# Tuning a nanobody against a DUF4258 protein

The target is a DUF4258 domain-containing protein from Bacillota.

Target sequence: MNIVDIRNAITKCPIEYSAHCFKRMLERGITRANVIECINNGEIIEDYPLQVENKSAESFPSCLILGMRVADNTQIHVVVGYNGYKLLIISVYYPDLEHWSEDYKTRRK

Starting nanobody, numbered sequentially along the chain: QVQLQESGGGLVQAGGSLRLSCTTSGFISGLLPESWFRQAPGEEREFVGEINPATGKTRYADSVKGRFTISRDNAKNTFYLQMNSLKTEDTAVYYCARGDNVYGTDSVSEYDPWGQGTQVTVSS

Computed backbone of the complex, before any changes:
Amino acid sequence: MNIVDIRNAITKCPIEYSAHCFKRMLERGITRANVIECINNGEIIEDYPLQVENKSAESFPSCLILGMRVADNTQIHVVVGYNGYKLLIISVYYPDLEHWSEDYKTRRK
Amino acid sequence: QVQLQESGGGLVQAGGSLRLSCTTSGFISGLLPESWFRQAPGEEREFVGEINPATGKTRYADSVKGRFTISRDNAKNTFYLQMNSLKTEDTAVYYCARGDNVYGTDSVSEYDPWGQGTQVTVSS
Repeated sequence: MNIVDIRNAITKCPIEYSAHCFKRMLERGITRANVIECINNGEIIEDYPLQVENKSAESFPSCLILGMRVADNTQIHVVVGYNGYKLLIISVYYPDLEHWSEDYKTRRK
Repeated sequence: QVQLQESGGGLVQAGGSLRLSCTTSGFISGLLPESWFRQAPGEEREFVGEINPATGKTRYADSVKGRFTISRDNAKNTFYLQMNSLKTEDTAVYYCARGDNVYGTDSVSEYDPWGQGTQVTVSS
């Protein structure tokens, strides 16, 4: 996946949020507008392409985007699925320094 | 919406083996970790083990290391807990869960959704 295709999909495709993702966004104070901001200003830091043997109709190529909430520059991770016809917002959370490098781009081991 | 369903629980003799399955329906991302927890009567839900599908790495609670193995079958949207050398202390309801972010923890608050649970009873 590349970030340009995902940004274009925001304007051209349906955007769906899983019920679990939306519930967590409310608990975390992250709005749909914040997610769009993160995609528009962010970058893909991890990628998970569709596996050839996975036949589930709900299995999408997915990626992890690091972006910012513009109002306060808070960095946010967004897990996005995209199949060419639909964007799915799978998970949205604030990364922490226990699990991520200081720039939030690399997993700590 | 994502739903998880455990199967394979039952009664087994100490020293025996059992394999649990967790089948996922709904959308799937290979970036989110897949985990097993368990809860004995009167106890809090405790971490058993986890697979990170992005890296293929597994990790386990100390109490089960060397006896339990987690694996996944991507074609069936299913991940497994193989339990060997079972002890009476392993008696619990076993739950599968999906991580709510791309890293795993021992904290139940970082997992959503959860399965309904499957009972494992180990007799002496």

Every structure here, and every effect judged from its interface, is computed rather than measured.

## 1. Gly30→Phe

Gly30→Phe, in the nanobody's CDR1 loop, lowers predicted affinity. Glycine only grazes the target's Tyr48 and Ser62, while the new ring rests against Tyr48. That extra contact does not explain the loss, and the starting design remains the parent sequence.

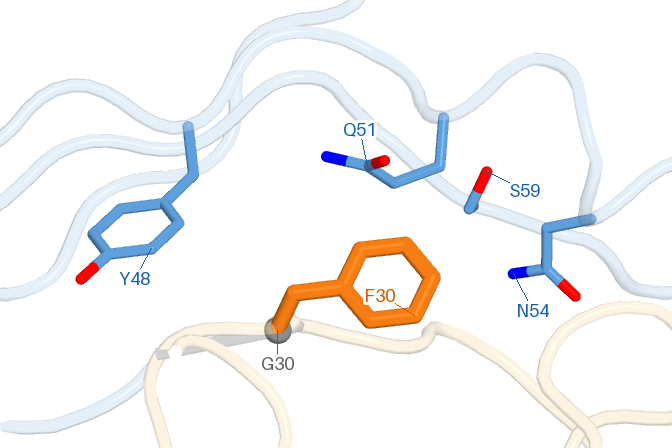
Gly30→Phe near target Tyr48 and Gln51, with the old side chain in gray, the new one in orange and target residues in blue. Each close-up shows one of several predicted models, with close polar atoms joined by dashes; the text goes by what most predictions agree on, which may be fewer bonds.

## 2. Tyr103→Phe

With Tyr103→Phe in CDR3, the variant is predicted to bind worse. The ring still lies against target His99 and Trp100 and now meets Arg107, but without its hydroxyl it loses the hydrogen bond to Asp96. That polar link appears worth keeping.

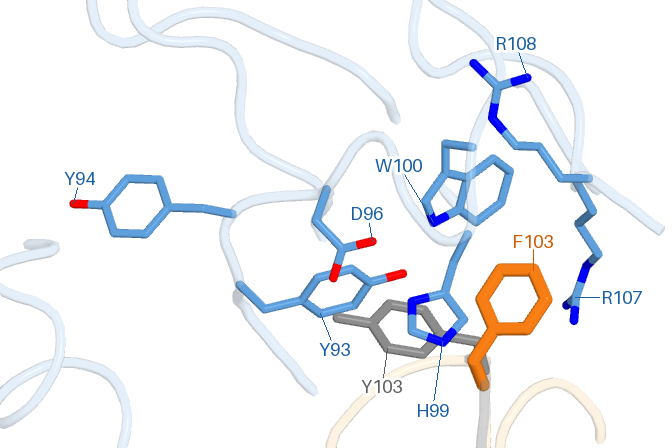
Tyr103→Phe among target Asp96, His99, Trp100 and Arg107.

## 3. Arg98→Lys and Pro113→Tyr

Together, the CDR3 changes Arg98→Lys and Pro113→Tyr score below the parent sequence. Tyrosine reaches target His20, where proline had no lasting contact. Lysine gives up arginine's faint touch on target Ile90, and binder Leu31 loses its packing with target Leu64. Either change could be responsible.

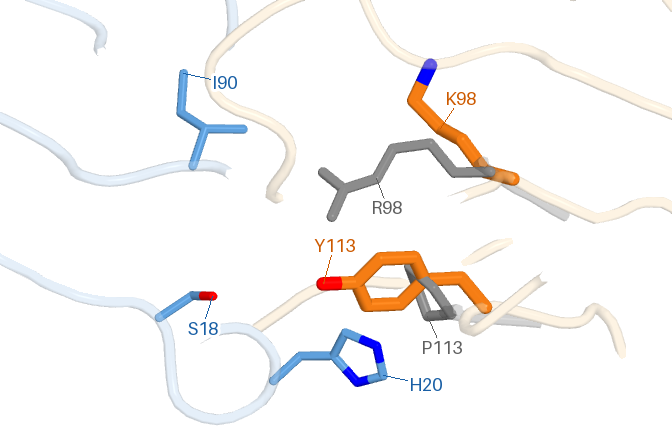
Arg98→Lys and Pro113→Tyr with target Ser18, His20 and Ile90.

## 4. Asn52→Trp

Asn52→Trp in CDR2 leaves predicted binding essentially unchanged. Both side chains merely brush target Arg107, so the large indole seems to find little to cover. The parent sequence keeps asparagine.

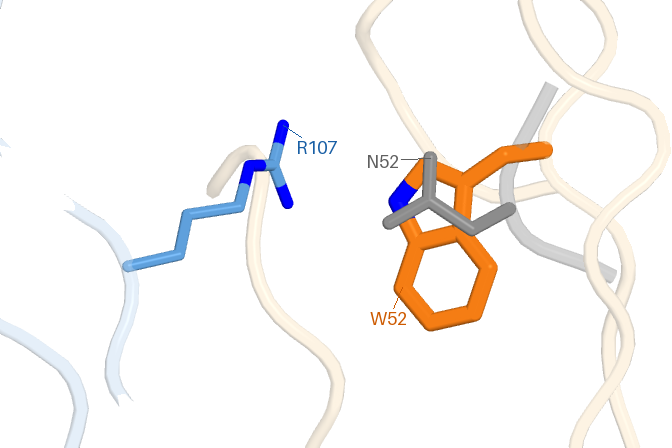
Asn52→Trp beside target Arg107.

## 5. Pro113→Leu

Pro113→Leu reduces predicted binding. Leucine settles against target His20, and the neighboring binder Asp112 gains a salt bridge to target Lys23. These gains do not account for the result; proline's rigid backbone may help shape the end of CDR3.

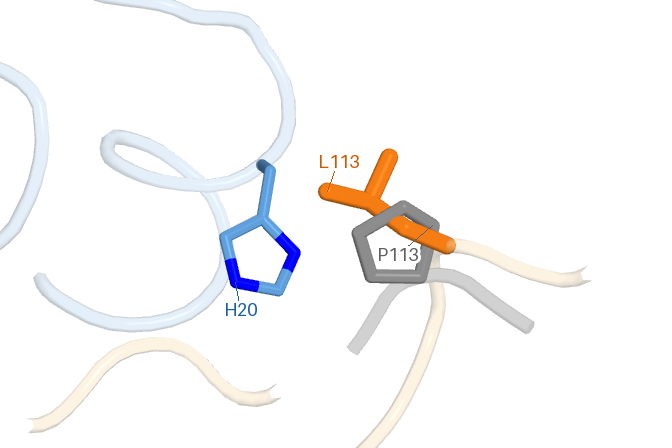
Pro113→Leu next to target His20.

## 6. Asp100→Leu

With Asp100→Leu in CDR3, predicted affinity is lower. Leucine preserves the packing against target Arg24 and the backbone hydrogen bond to Ser91, but cannot form aspartate's salt bridges to Arg24 and Arg28. A greasy side chain probably suits this polar patch poorly.

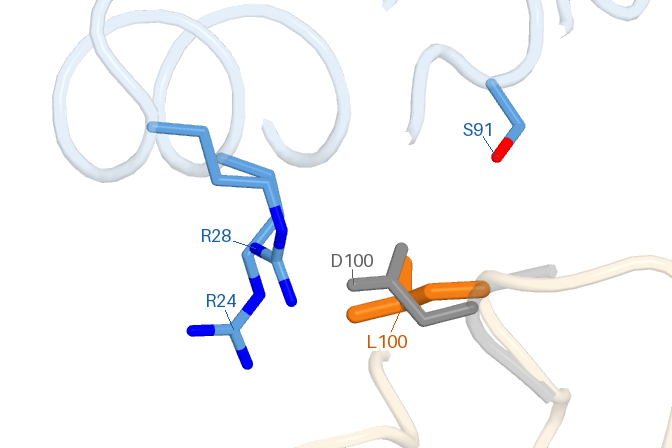
Asp100→Leu with target Arg24, Arg28 and Ser91.

## 7. Asp100→Glu and Pro113→Asp

The variant combining Asp100→Glu and Pro113→Asp scores far below the parent sequence. It lengthens the acid facing target Arg24 and Arg28 and swaps a rigid proline for another negative charge. Its modelled placement is too uncertain to read contacts from, and neither change can be singled out.

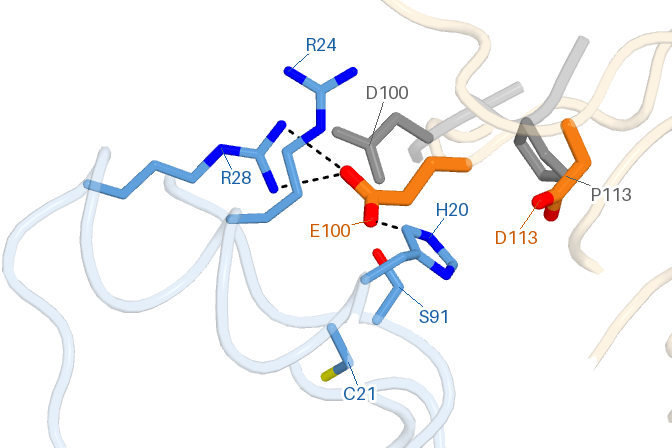
Asp100→Glu and Pro113→Asp with target His20, Arg24 and Arg28.

## 8. Asn101→Val and Val102→Thr

Asn101→Val and Val102→Thr, both in CDR3, improve predicted binding and enter the parent sequence. Valine leans on target Tyr93, as asparagine did. Threonine keeps the backbone hydrogen bond to target Arg107, shifts its packing from Trp100 and Arg107 to Leu64 and Tyr93, and hydrogen-bonds to Tyr93. Binder Gly26 also gains a backbone bond with target Glu58.

Threonine offers a hydroxyl at roughly valine's size, a plausible advantage beside a tyrosine, but the credit belongs to the pair.

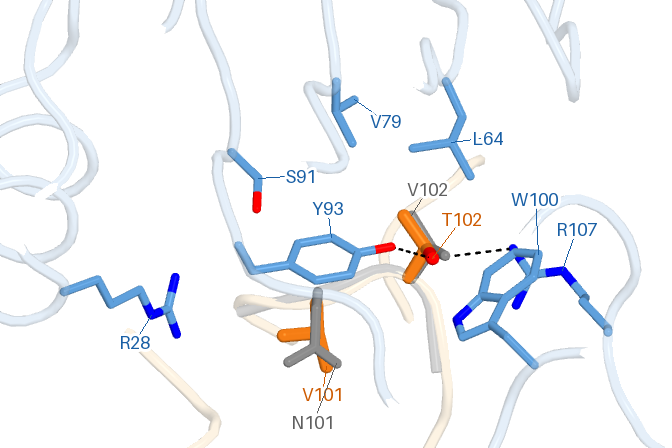
Asn101→Val and Val102→Thr among target Leu64, Tyr93, Trp100 and Arg107.

## 9. Asp100→Gln

Asp100→Gln scores about level with the new parent sequence and is not carried forward. Glutamine retains the backbone bond to target Ser91 but loses both arginine salt bridges and aspartate's contacts with target His20. Binder Gly104 gains a backbone bond to target His99. In this background, the salt bridges look dispensable.

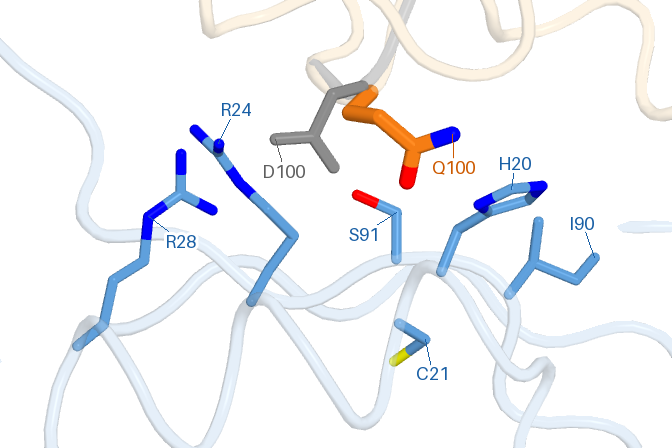
Asp100→Gln near target His20, Arg24, Arg28 and Ser91.

## 10. Gly30→Leu

The Gly30→Leu variant is predicted to bind worse. Leucine only skims target Gln51 and Ser62, and the backbone bond between binder Gly26 and target Glu58 disappears. The added bulk may unsettle CDR1 as the loop currently sits.

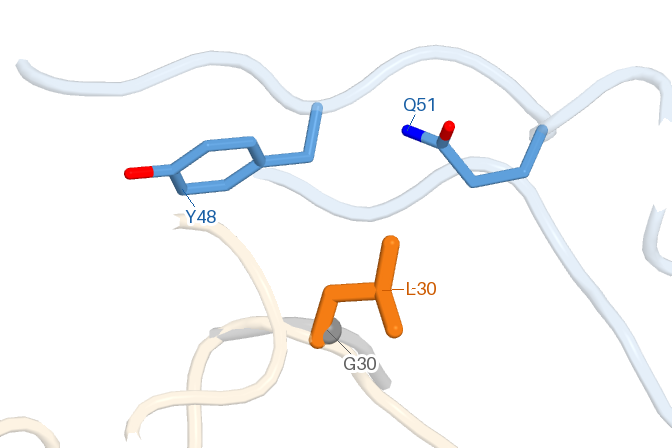
Gly30→Leu beside target Tyr48 and Gln51.

## 11. Gly30→Ile

With Gly30→Ile, predicted binding is reduced. Isoleucine presses against target Tyr48, which glycine hardly reached, while binder Thr102 loses its packing with target Leu64. The adjacent binder Leu31 already uses both of these target residues, so crowding is one possible cause.

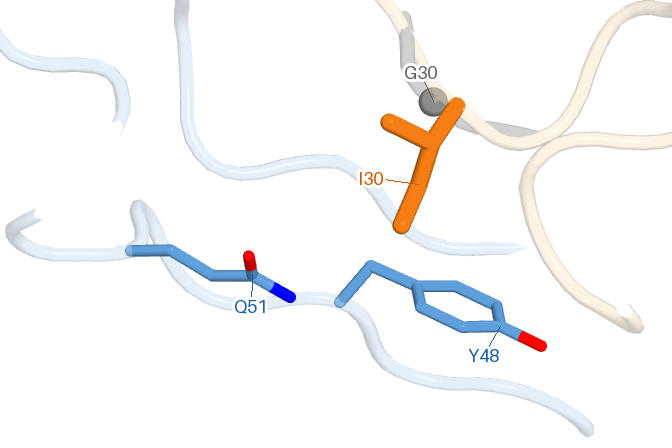
Gly30→Ile with target Tyr48 and Gln51.

## 12. Asp100→Lys

Asp100→Lys makes little difference to predicted affinity, so aspartate stays. Lysine lies against target His20 and keeps the Ser91 backbone bond, though it brings a positive charge close to Arg24. A new salt bridge from binder Glu110 to that arginine may compensate.

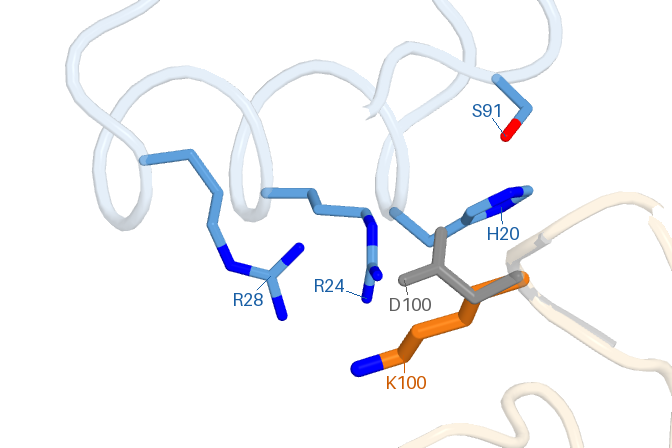
Asp100→Lys among target His20, Arg24, Arg28 and Ser91.

## 13. Ile28→Thr and Val101→Gly

Pairing Ile28→Thr in CDR1 with Val101→Gly in CDR3 sharply lowers predicted affinity. Threonine holds the backbone bond to target Glu58 but loses the packing on Ala57. Glycine scarcely reaches target Tyr93 and may loosen its loop. Both changes remove nonpolar surface, and their effects cannot be separated.

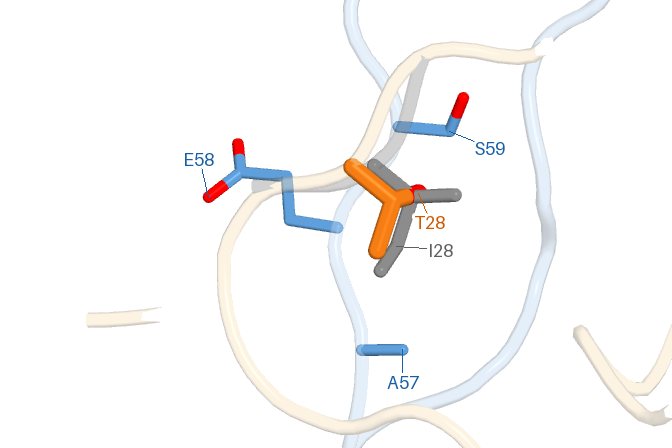
Ile28→Thr alongside target Ala57, Glu58 and Ser59.

## 14. Leu31→Ala

Leu31→Ala in CDR1 scores above the parent sequence and is carried forward. Leucine touched target Tyr48, Ser62, Cys63 and Leu64, whereas alanine keeps only Tyr48. Binder Leu32 now meets target Ile90, while binder Thr102 parts from target Leu64. The smaller side chain may let the loop settle more comfortably.

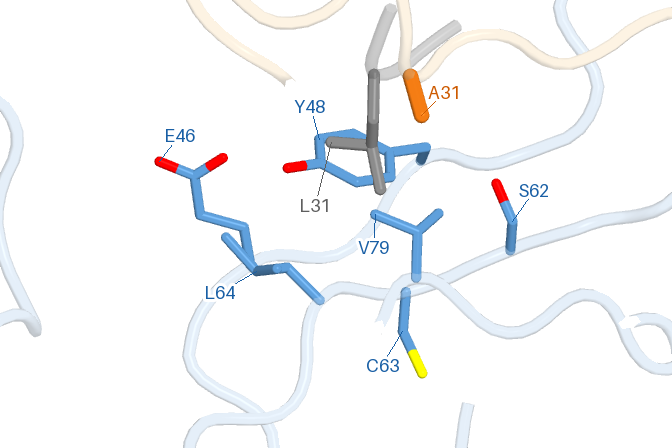
Leu31→Ala near target Tyr48, Ser62, Cys63 and Leu64.

## 15. Thr102→Leu

With Thr102→Leu, the nanobody is predicted to bind far worse. Leucine spreads across target Tyr48, Leu64, Val79 and Tyr93, but cannot make threonine's hydrogen bond to Tyr93. The bond from binder Ser29 to target Ser62 also goes. Compact size and polar contacts seem to matter more here than broad packing.

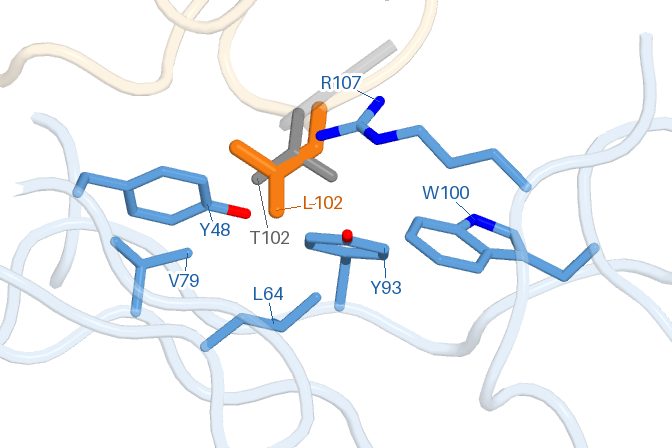
Thr102→Leu among target Tyr48, Leu64, Val79 and Tyr93.

## 16. Gly30→Phe

On the current parent sequence, Gly30→Phe gives higher predicted affinity and is kept. Where glycine made only glancing contacts, the ring lies against target Leu50 and Gln51. Binder Tyr103 also regains its hydrogen bond to target Asp96.

In the first variant, this ring went to target Tyr48 and scored below glycine. Trimming binder residue 31 may have opened a better placement, although the CDR3 changes also distinguish the two backgrounds.

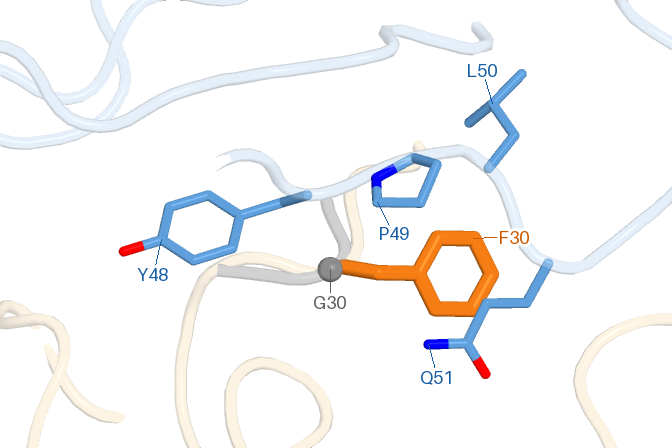
Gly30→Phe with target Tyr48, Pro49, Leu50 and Gln51.

## The final design

The best design is variant 16, carrying Gly30→Phe, Leu31→Ala, Asn101→Val and Val102→Thr. It is predicted to bind far better than the start, with a confidently modelled interface.

Final sequence: QVQLQESGGGLVQAGGSLRLSCTTSGFISFALPESWFRQAPGEEREFVGEINPATGKTRYADSVKGRFTISRDNAKNTFYLQMNSLKTEDTAVYYCARGDVTYGTDSVSEYDPWGQGTQVTVSS

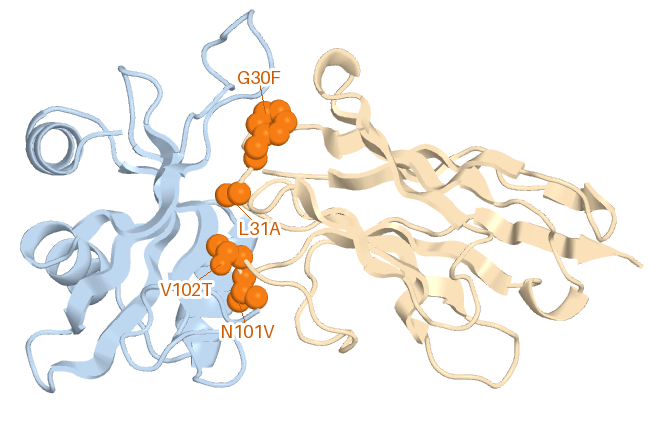
The whole final complex, with the target in pale blue, the binder in pale orange and the changed side chains as orange spheres.

## What this target wants

In CDR1, the predictions favor a small residue at 31 beside an aromatic at 30 that covers target Leu50 and Gln51. Around them, binder Phe27 sits against target Phe60, Leu88 and Ile90, binder Ile28 pairs with the target's backbone, and binder Ser29 hydrogen-bonds to target Ser62.

In CDR3, they favor Val101 with a compact, polar Thr102 against target Tyr93, followed by Tyr103, whose hydroxyl reaches target Asp96. Binder Asp100 pairs with target Arg24 and Arg28, but polarity may matter more than charge there, since glutamine and lysine score similarly.

The predictions argue against leucine at binder positions 100 or 102, replacing Pro113, stripping nonpolar surface from 28 and 101 together, and adding bulk at 30 while 31 is still leucine.